Designing a minibinder against an XkdN-like protein

Our target is an XkdN-like protein from Bacillales, and the sequence we use may be just one domain of it. The site spreads over several helices, some neighboring strand residues and a long, acidic tail at the C-terminus.

Here is the target: MAVTDTRQSAVLHALLSIDSKPQRDIPMKRLGVDFQIQALDGKTINRIQEQCTHYTGKGPKREKVLDEEQFGALVIQKACLIPDWTAKELIEKYGTPTEAILGLLLAGEIAKLSTEILEISGFDSDDEEIKN

And here is the starting binder, 78 residues long: GELERARRRALGRAREVLRRYRRRYDLEEPPRLVRLVSVQRDPDEVTLTFLARARFRDDDGEPFSAPRLVFVFVPRER

Predicted starting complex, target first:
Amino acid sequence: MAVTDTRQSAVLHALLSIDSKPQRDIPMKRLGVDFQIQALDGKTINRIQEQCTHYTGKGPKREKVLDEEQFGALVIQKACLIPDWTAKELIEKYGTPTEAILGLLLAGEIAKLSTEILEISGFDSDDEEIKN
Amino acid sequence: GELERARRRALGRAREVLRRYRRRYDLEEPPRLVRLVSVQRDPDEVTLTFLARARFRDDDGEPFSAPRLVFVFVPRER
């Protein structure tokens, strides 16, 4: 019998046993409540990016442009476990989850949430690799 | 090669995006590029994603750092 790669098996078992992403409670001082967020994986971020891009101009030199406002709102929508921005009460009042987010949260609150979400999603290093 | 040229173009475009971001939000300094975090290759384009950090001030005037993702789309050469 060939020697089984015990490390390969242990790594696979660990990967297949993981069923949740990092989560964090975020105090929202103005609102007097805590939000709960979860990390976003790369597949989800890529999907959000694709939903928020569009072409500007015409012809072969048109460029893809990201709608930054929608991107930030969708990141919050997808990462929040609490509140659930797709809740019926919010949709009935605001139409869409992103309209609720953009209408209810202050710009600084959106920036705070976006920061926390990206940091727990693995974008937490300040080590500089690119000369600026 | 093609990839190295694409990466160099993407860095230039990413810095241009961040300079516009600085002006739009009247930041004291341009956001800092940190690293390339992904490269997605499709038949007709390459999408390069960079992590950057922007420095804002809160309502109390205290600085805070916020990560930003910068997406750059580079057409394939041919």

The binder approaches mainly with three strands. Its first strand runs along the target's tail, where F123 and I130 offer hydrophobic surfaces. Its second reaches the tail and target K64, and its third stretches from target A111 and T115 to Q49 and T53.

All the structures and outcomes we discuss are computed, and none has been checked by experiment. Each variant is compared with its parent, the best design so far. Edits are always in the binder.

We begin with V34→M, on the first strand, and predicted binding is sharply reduced. In the parent, the backbone of V34 hydrogen-bonds to the backbone of target E129 and I130. With methionine, the binder cannot be placed reliably. Perhaps a long, unbranched side chain fits poorly where the two chains run so close.

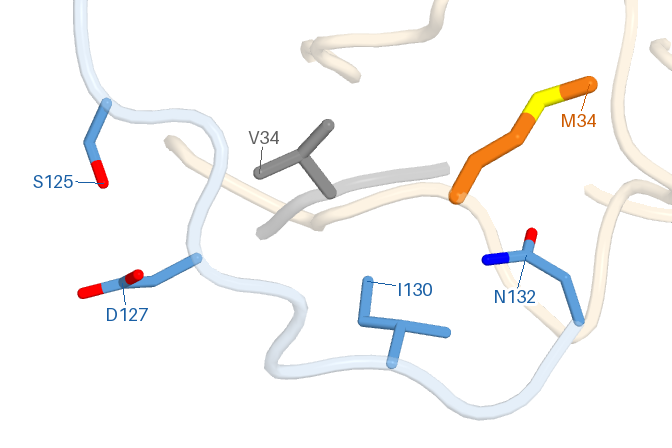
V34→M overlaid on the parent's pose near target D127 and I130, with the old side chain gray, the new one orange and target residues blue. Each close-up shows one of several predicted models, with close polar atoms joined by dashes; some don't hold up in repeat predictions, and the text doesn't count them.

Next we combine R32→A, L33→A and E45→D, and the variant comes out far behind in the prediction. The parent's R32 and E45 form salt bridges with target D126 and K64, while its L33 rests against target I130. All three side chains get shorter and no dependable complex emerges, so we cannot divide the blame.

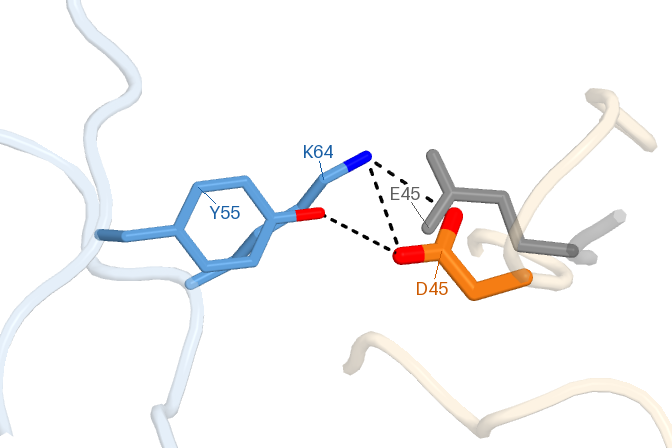
E45→D, shown with target Y55 and K64.

Now take L33→A alone. Predicted affinity is much lower, again without a trustworthy binding arrangement. Alanine could in principle keep the backbone hydrogen bond to target N132, but it has little with which to cover target I130. That suggests the leucine's hydrophobic bulk matters.

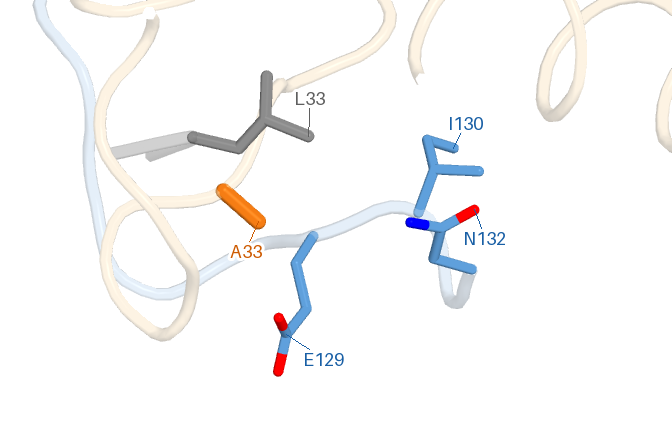
L33→A beside target E129, I130 and N132.

On the third strand we try A66→D, R68→E and F73→V, and the modelled interaction gets much weaker. In the parent, A66 grazes target T115, R68 has no lasting partner, and F73 lies against target Q49, T53 and K64. The variant's placement is uncertain. Either the added negative charge or the missing ring could be responsible.

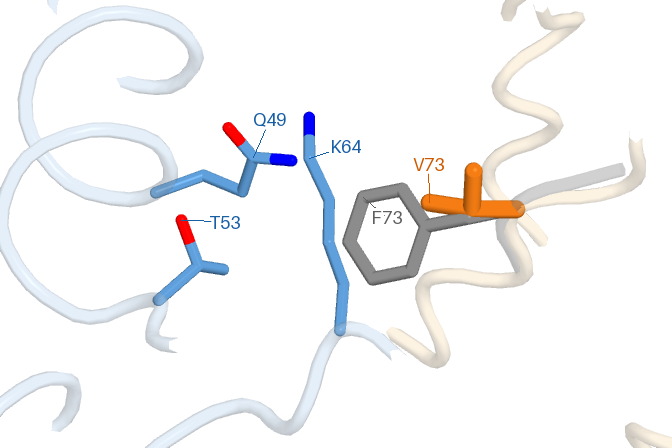
F73→V overlaid on the parent's pose, with target Q49, T53 and K64.

With V34→T, predicted binding is essentially unchanged. Threonine has valine's branched shape but carries a hydroxyl, and it settles against target D127. Position 34 loses its backbone hydrogen bonds while, among other shifts along the tail, binder L33 gains one to the backbone of target I130. It looks like an even trade, and we keep the parent.

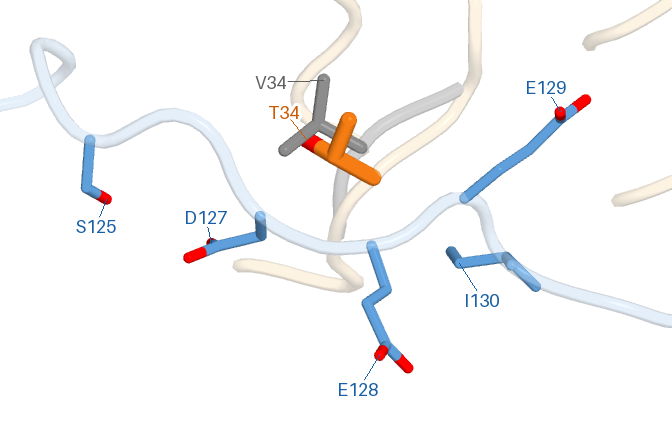
V34→T with target D127, E128, E129 and I130.

The combination F50→W, F71→N and F73→I falls far behind in the prediction. The parent's F50 touches target I130, and its F71 sits against Q49, L66 and the target's own F71, close to the patch under binder F73. One ring grows and two vanish, which plausibly disturbs both ends of the interface, but we have no reliable structure to check.

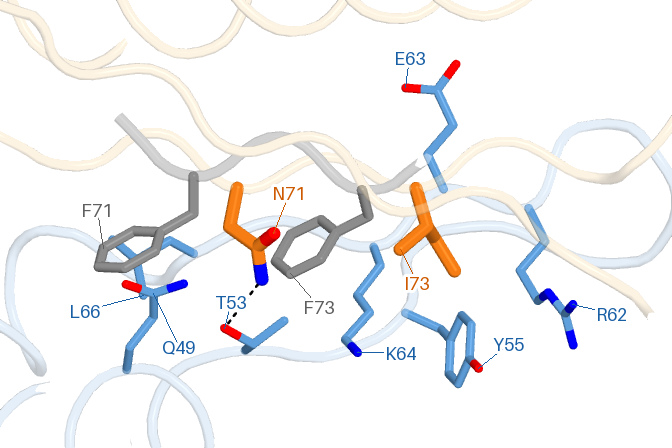
F71→N and F73→I near target Q49, T53, K64 and L66.

What about R68→M by itself? Predicted affinity is lower, and the binder's position becomes uncertain. This third-strand arginine holds no steady contact in the parent, so contacts do not explain the result. Its positive charge may be generally useful near an acidic target.

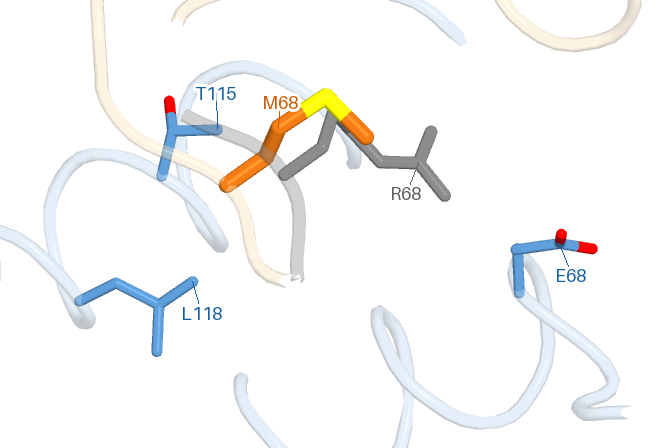
R68→M with target E68, T115 and L118.

Moving to the second strand, we make F56→M, and predicted binding is greatly improved. Neither side chain is in sustained contact with the target. Elsewhere, binder F64 picks up target T115, and binder R35 loses a hydrogen bond to the backbone of target G122. These shifts hardly explain so large a gain, though a flexible methionine may let the binder seat itself better. This variant becomes the parent.

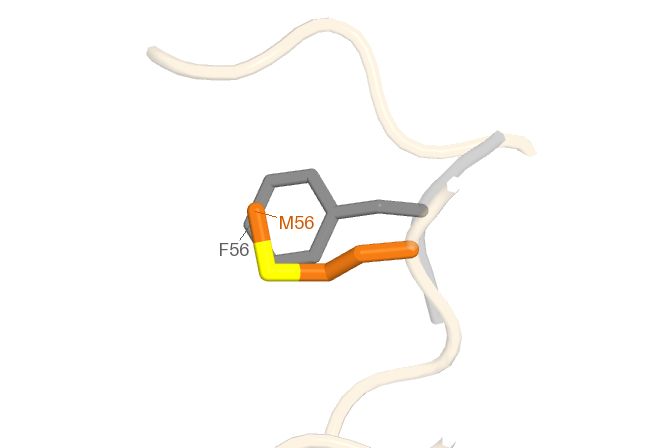
F56→M, with no target residue near enough to be drawn.

In the loop just beyond, D59→M leaves predicted affinity about where it was. The aspartate only brushes target L106 and G108, whereas methionine leans on L106. The hydrophobic pairing is chemically sensible, but it brings no clear benefit and is not carried forward.

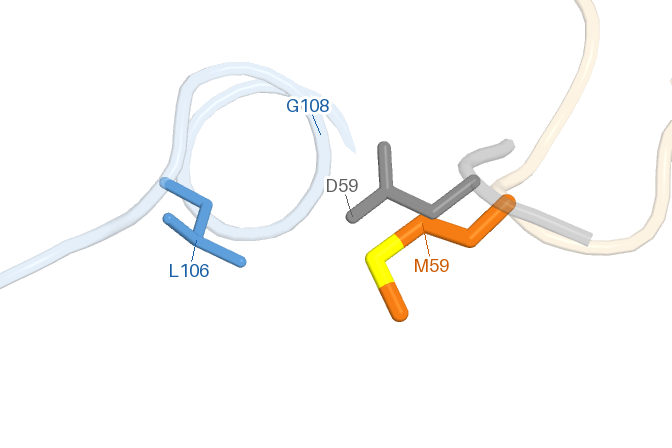
D59→M next to target L106 and G108.

When we put Q40→Y, L51→M and A66→F together, the modelled interaction weakens greatly. The parent's Q40 skims target N46 and E50, its A66 skims target T115, and its L51 presses against target F123. The variant has no convincing placement. The new rings may crowd the interface, or methionine may suit F123 less well, and we cannot separate these effects.

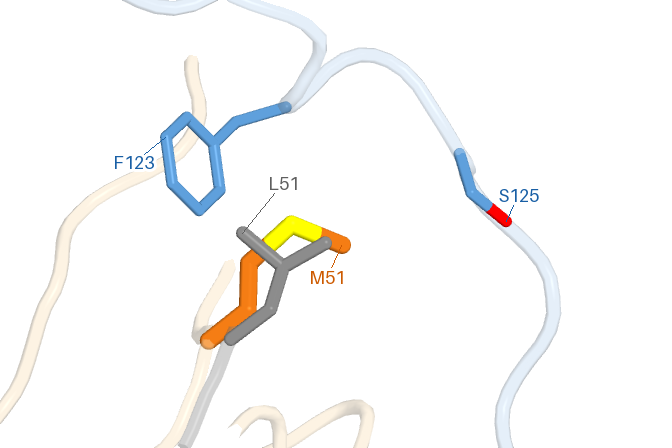
L51→M with target F123 and S125.

The single edit L51→E gives a much lower predicted affinity, with no dependable complex. A carboxylate replaces the leucine that lay against target F123. It is probably unwelcome twice over, as a poor partner for an aromatic ring and as a negative charge beside the acidic tail.

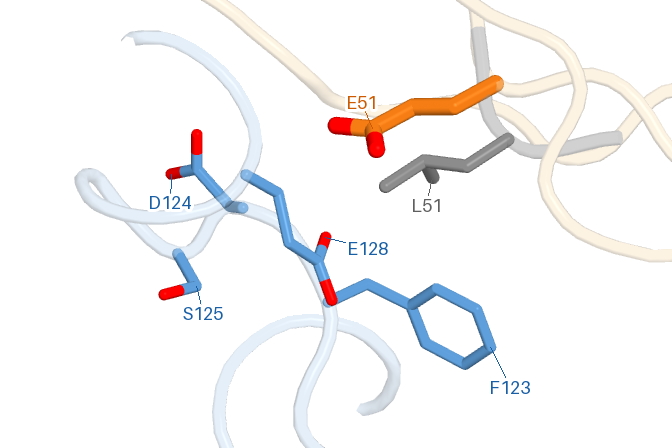
L51→E among target F123, D124, S125 and E128.

Back in the loop, D60→E comes out level in the prediction. Both acids form a salt bridge with target K29, and binder L69 gains a contact with target I45. The bridge apparently tolerates the extra length. The parent stays as it is.

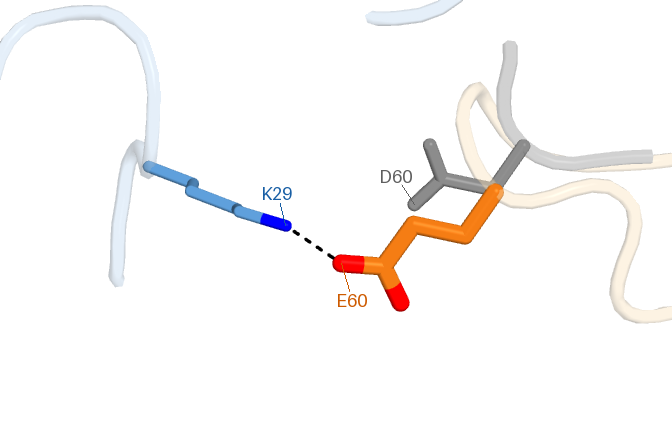
D60→E and target K29.

With F73→Q, on the third strand, predicted binding drops steeply. Glutamine still reaches target K64 but gives up the packing against target Q49 and T53. A broad ring can cover the carbon-rich parts of several polar side chains at once, which a slender amide seems unable to do.

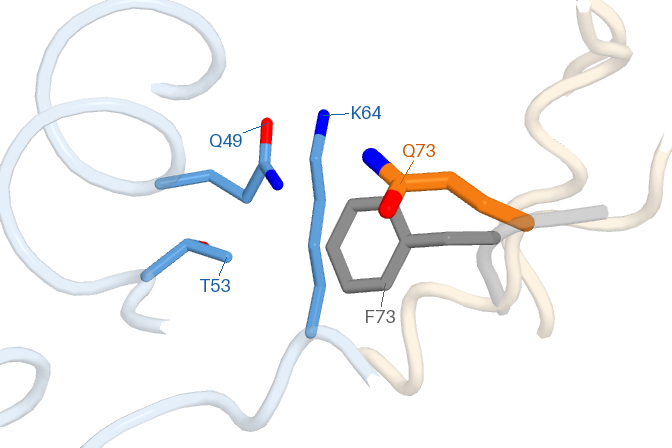
F73→Q with target Q49, T53 and K64.

At the same position, F73→S comes out behind the parent in the prediction. Serine retains only a glancing contact with target K64, consistent with a need for the ring's surface. The contacts do not tell us why it costs less than glutamine.

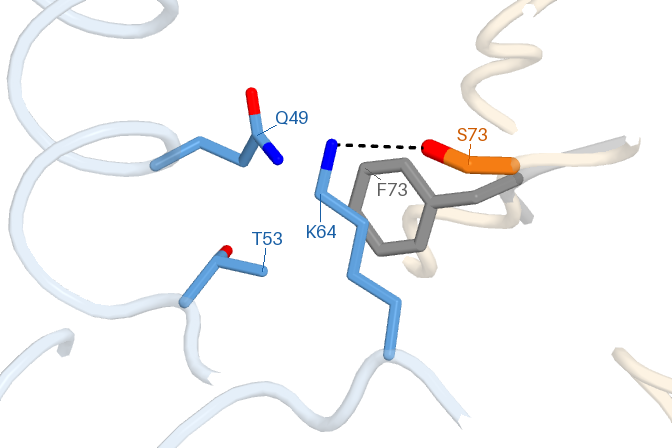
F73→S beside target Q49, T53 and K64.

Then we try F73→I, and the modelled interaction is far weaker. Isoleucine meets target Y55 instead of the ring's partners. Binder R20 gains a salt bridge to target E63, but binder R32 and E45 lose theirs to target D126 and K64. Hydrophobicity alone appears insufficient here, so the flat shape probably counts.

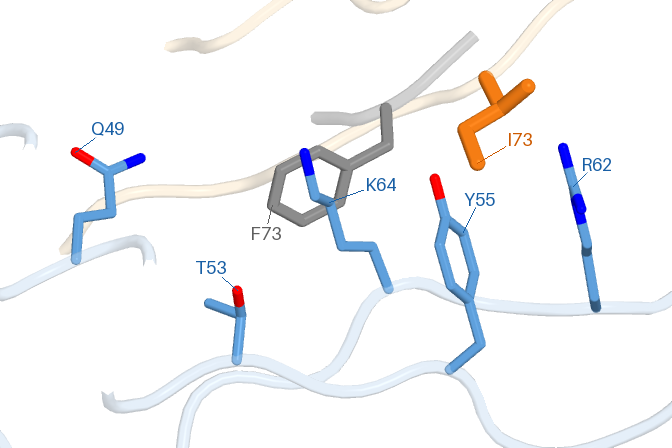
F73→I among target Q49, T53, Y55, R62 and K64.

Returning to the first strand, V34→I reduces predicted binding. Valine's backbone hydrogen bonds give way to faint contacts along target D126 through I130. Since threonine is tolerated while isoleucine and methionine are not, we can infer that there is little room for anything larger than valine.

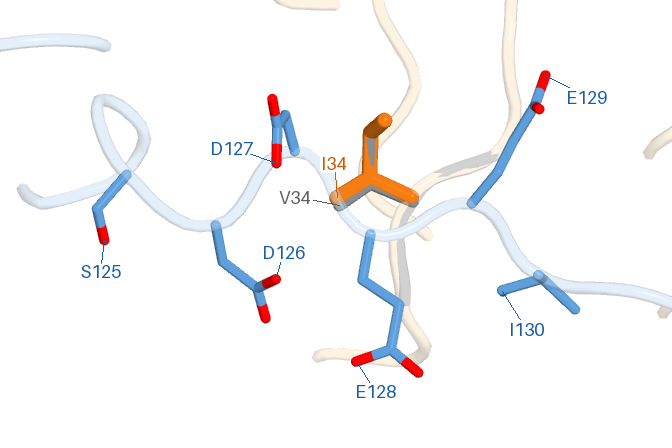
V34→I alongside target residues S125 through I130.

For D59→I, predicted affinity shows no real change. Like methionine, isoleucine turns a light touch on target L106 into proper packing. Covering that leucine seems to earn little, and we keep the aspartate.

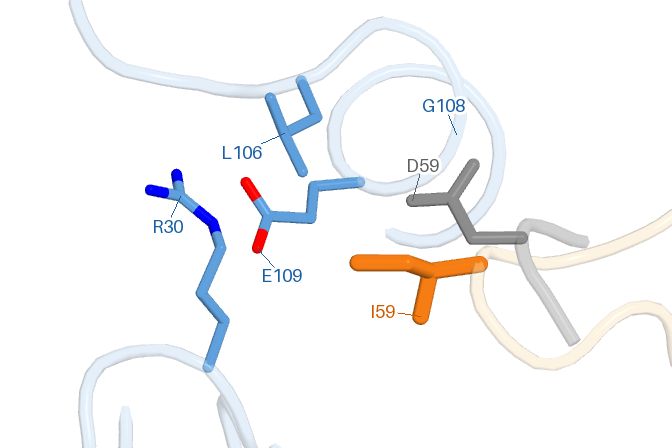
D59→I near target R30, L106, G108 and E109.

Now we combine V34→T, L48→Y and P67→L, and the variant comes out ahead in the prediction. Binder T34 again exchanges backbone hydrogen bonds for contact with target D127, and position 48, on the second strand, has no steady target partner before or after. Binder P67 lay against target T115, L118 and E119. Leucine keeps T115 and L118, reaches F123 and adds a backbone hydrogen bond to T115, plausibly through the amide hydrogen that proline lacks.

Among other shifts, binder D58 gains a salt bridge to target K112, while binder R32 loses its bridge to target D126. The leucine is a tempting explanation, but no variant tests it alone. All three edits pass into the new parent.

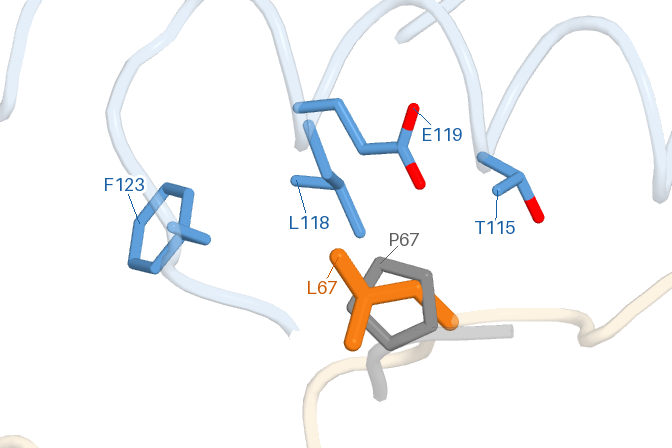
P67→L with target T115, L118, E119 and F123.

From that parent we make V37→A, R68→Q and F73→L, and predicted binding is strongly reduced. Alanine loses valine's contact with target F123. Binder R68, which in this parent forms a salt bridge with target E68, becomes a glutamine that scarcely reaches it. Leucine holds target K64 but lets go of Q49 and T53. Any of these losses could contribute, and new contacts elsewhere, such as binder L69 against target F71, apparently do not compensate.

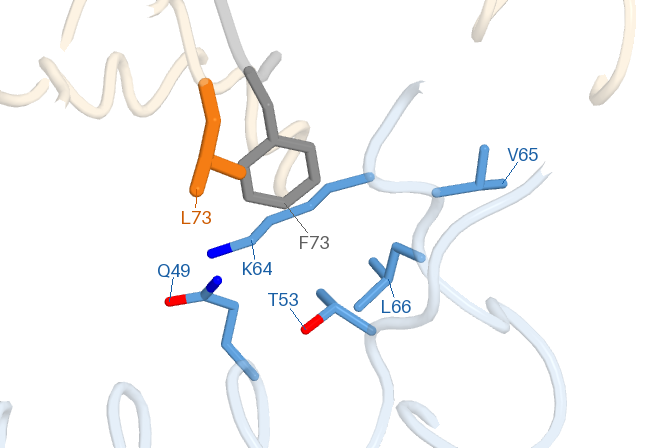
F73→L near target Q49, T53, K64 and L66.

The best design overall therefore carries V34→T, L48→Y, F56→M and P67→L. Its predicted affinity is much higher than that of the starting binder, and its interface is modelled with confidence.

Here is its sequence: GELERARRRALGRAREVLRRYRRRYDLEEPPRLTRLVSVQRDPDEVTYTFLARARMRDDDGEPFSALRLVFVFVPRER

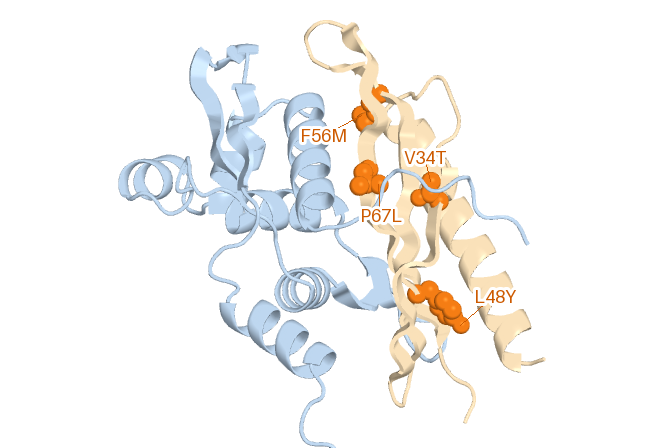
The whole final complex, with the target pale blue, the binder pale orange and the side chains that differ from the start as orange spheres.

So what does this target want? The predictions favor hydrophobic cover for its tail, with binder L11, L33 and F50 around target I130, and binder V37, L51, L67 and L69 around target F123. At the other end they favor aromatic rings: binder F71 against target Q49, L66 and F71, and, on more direct evidence, binder F73 across target Q49, T53 and K64.

They also favor methionine over phenylalanine at binder position 56, which touches target A111 in the best design, and a small branched residue, valine or threonine, at 34. Leucine at 67 and tyrosine at 48 are supported only as part of a combination. Around this core, binder E45, R53, D58, D60 and R68 pair with the opposite charges of target K64, E119, K112, K29 and E68, respectively.

The binder's loop tolerates the edits tried at 59 and 60. What the predictions tell us to avoid is trimming L33, enlarging position 34, putting an acid at 51, swapping R68 for methionine, or giving up the ring at 73.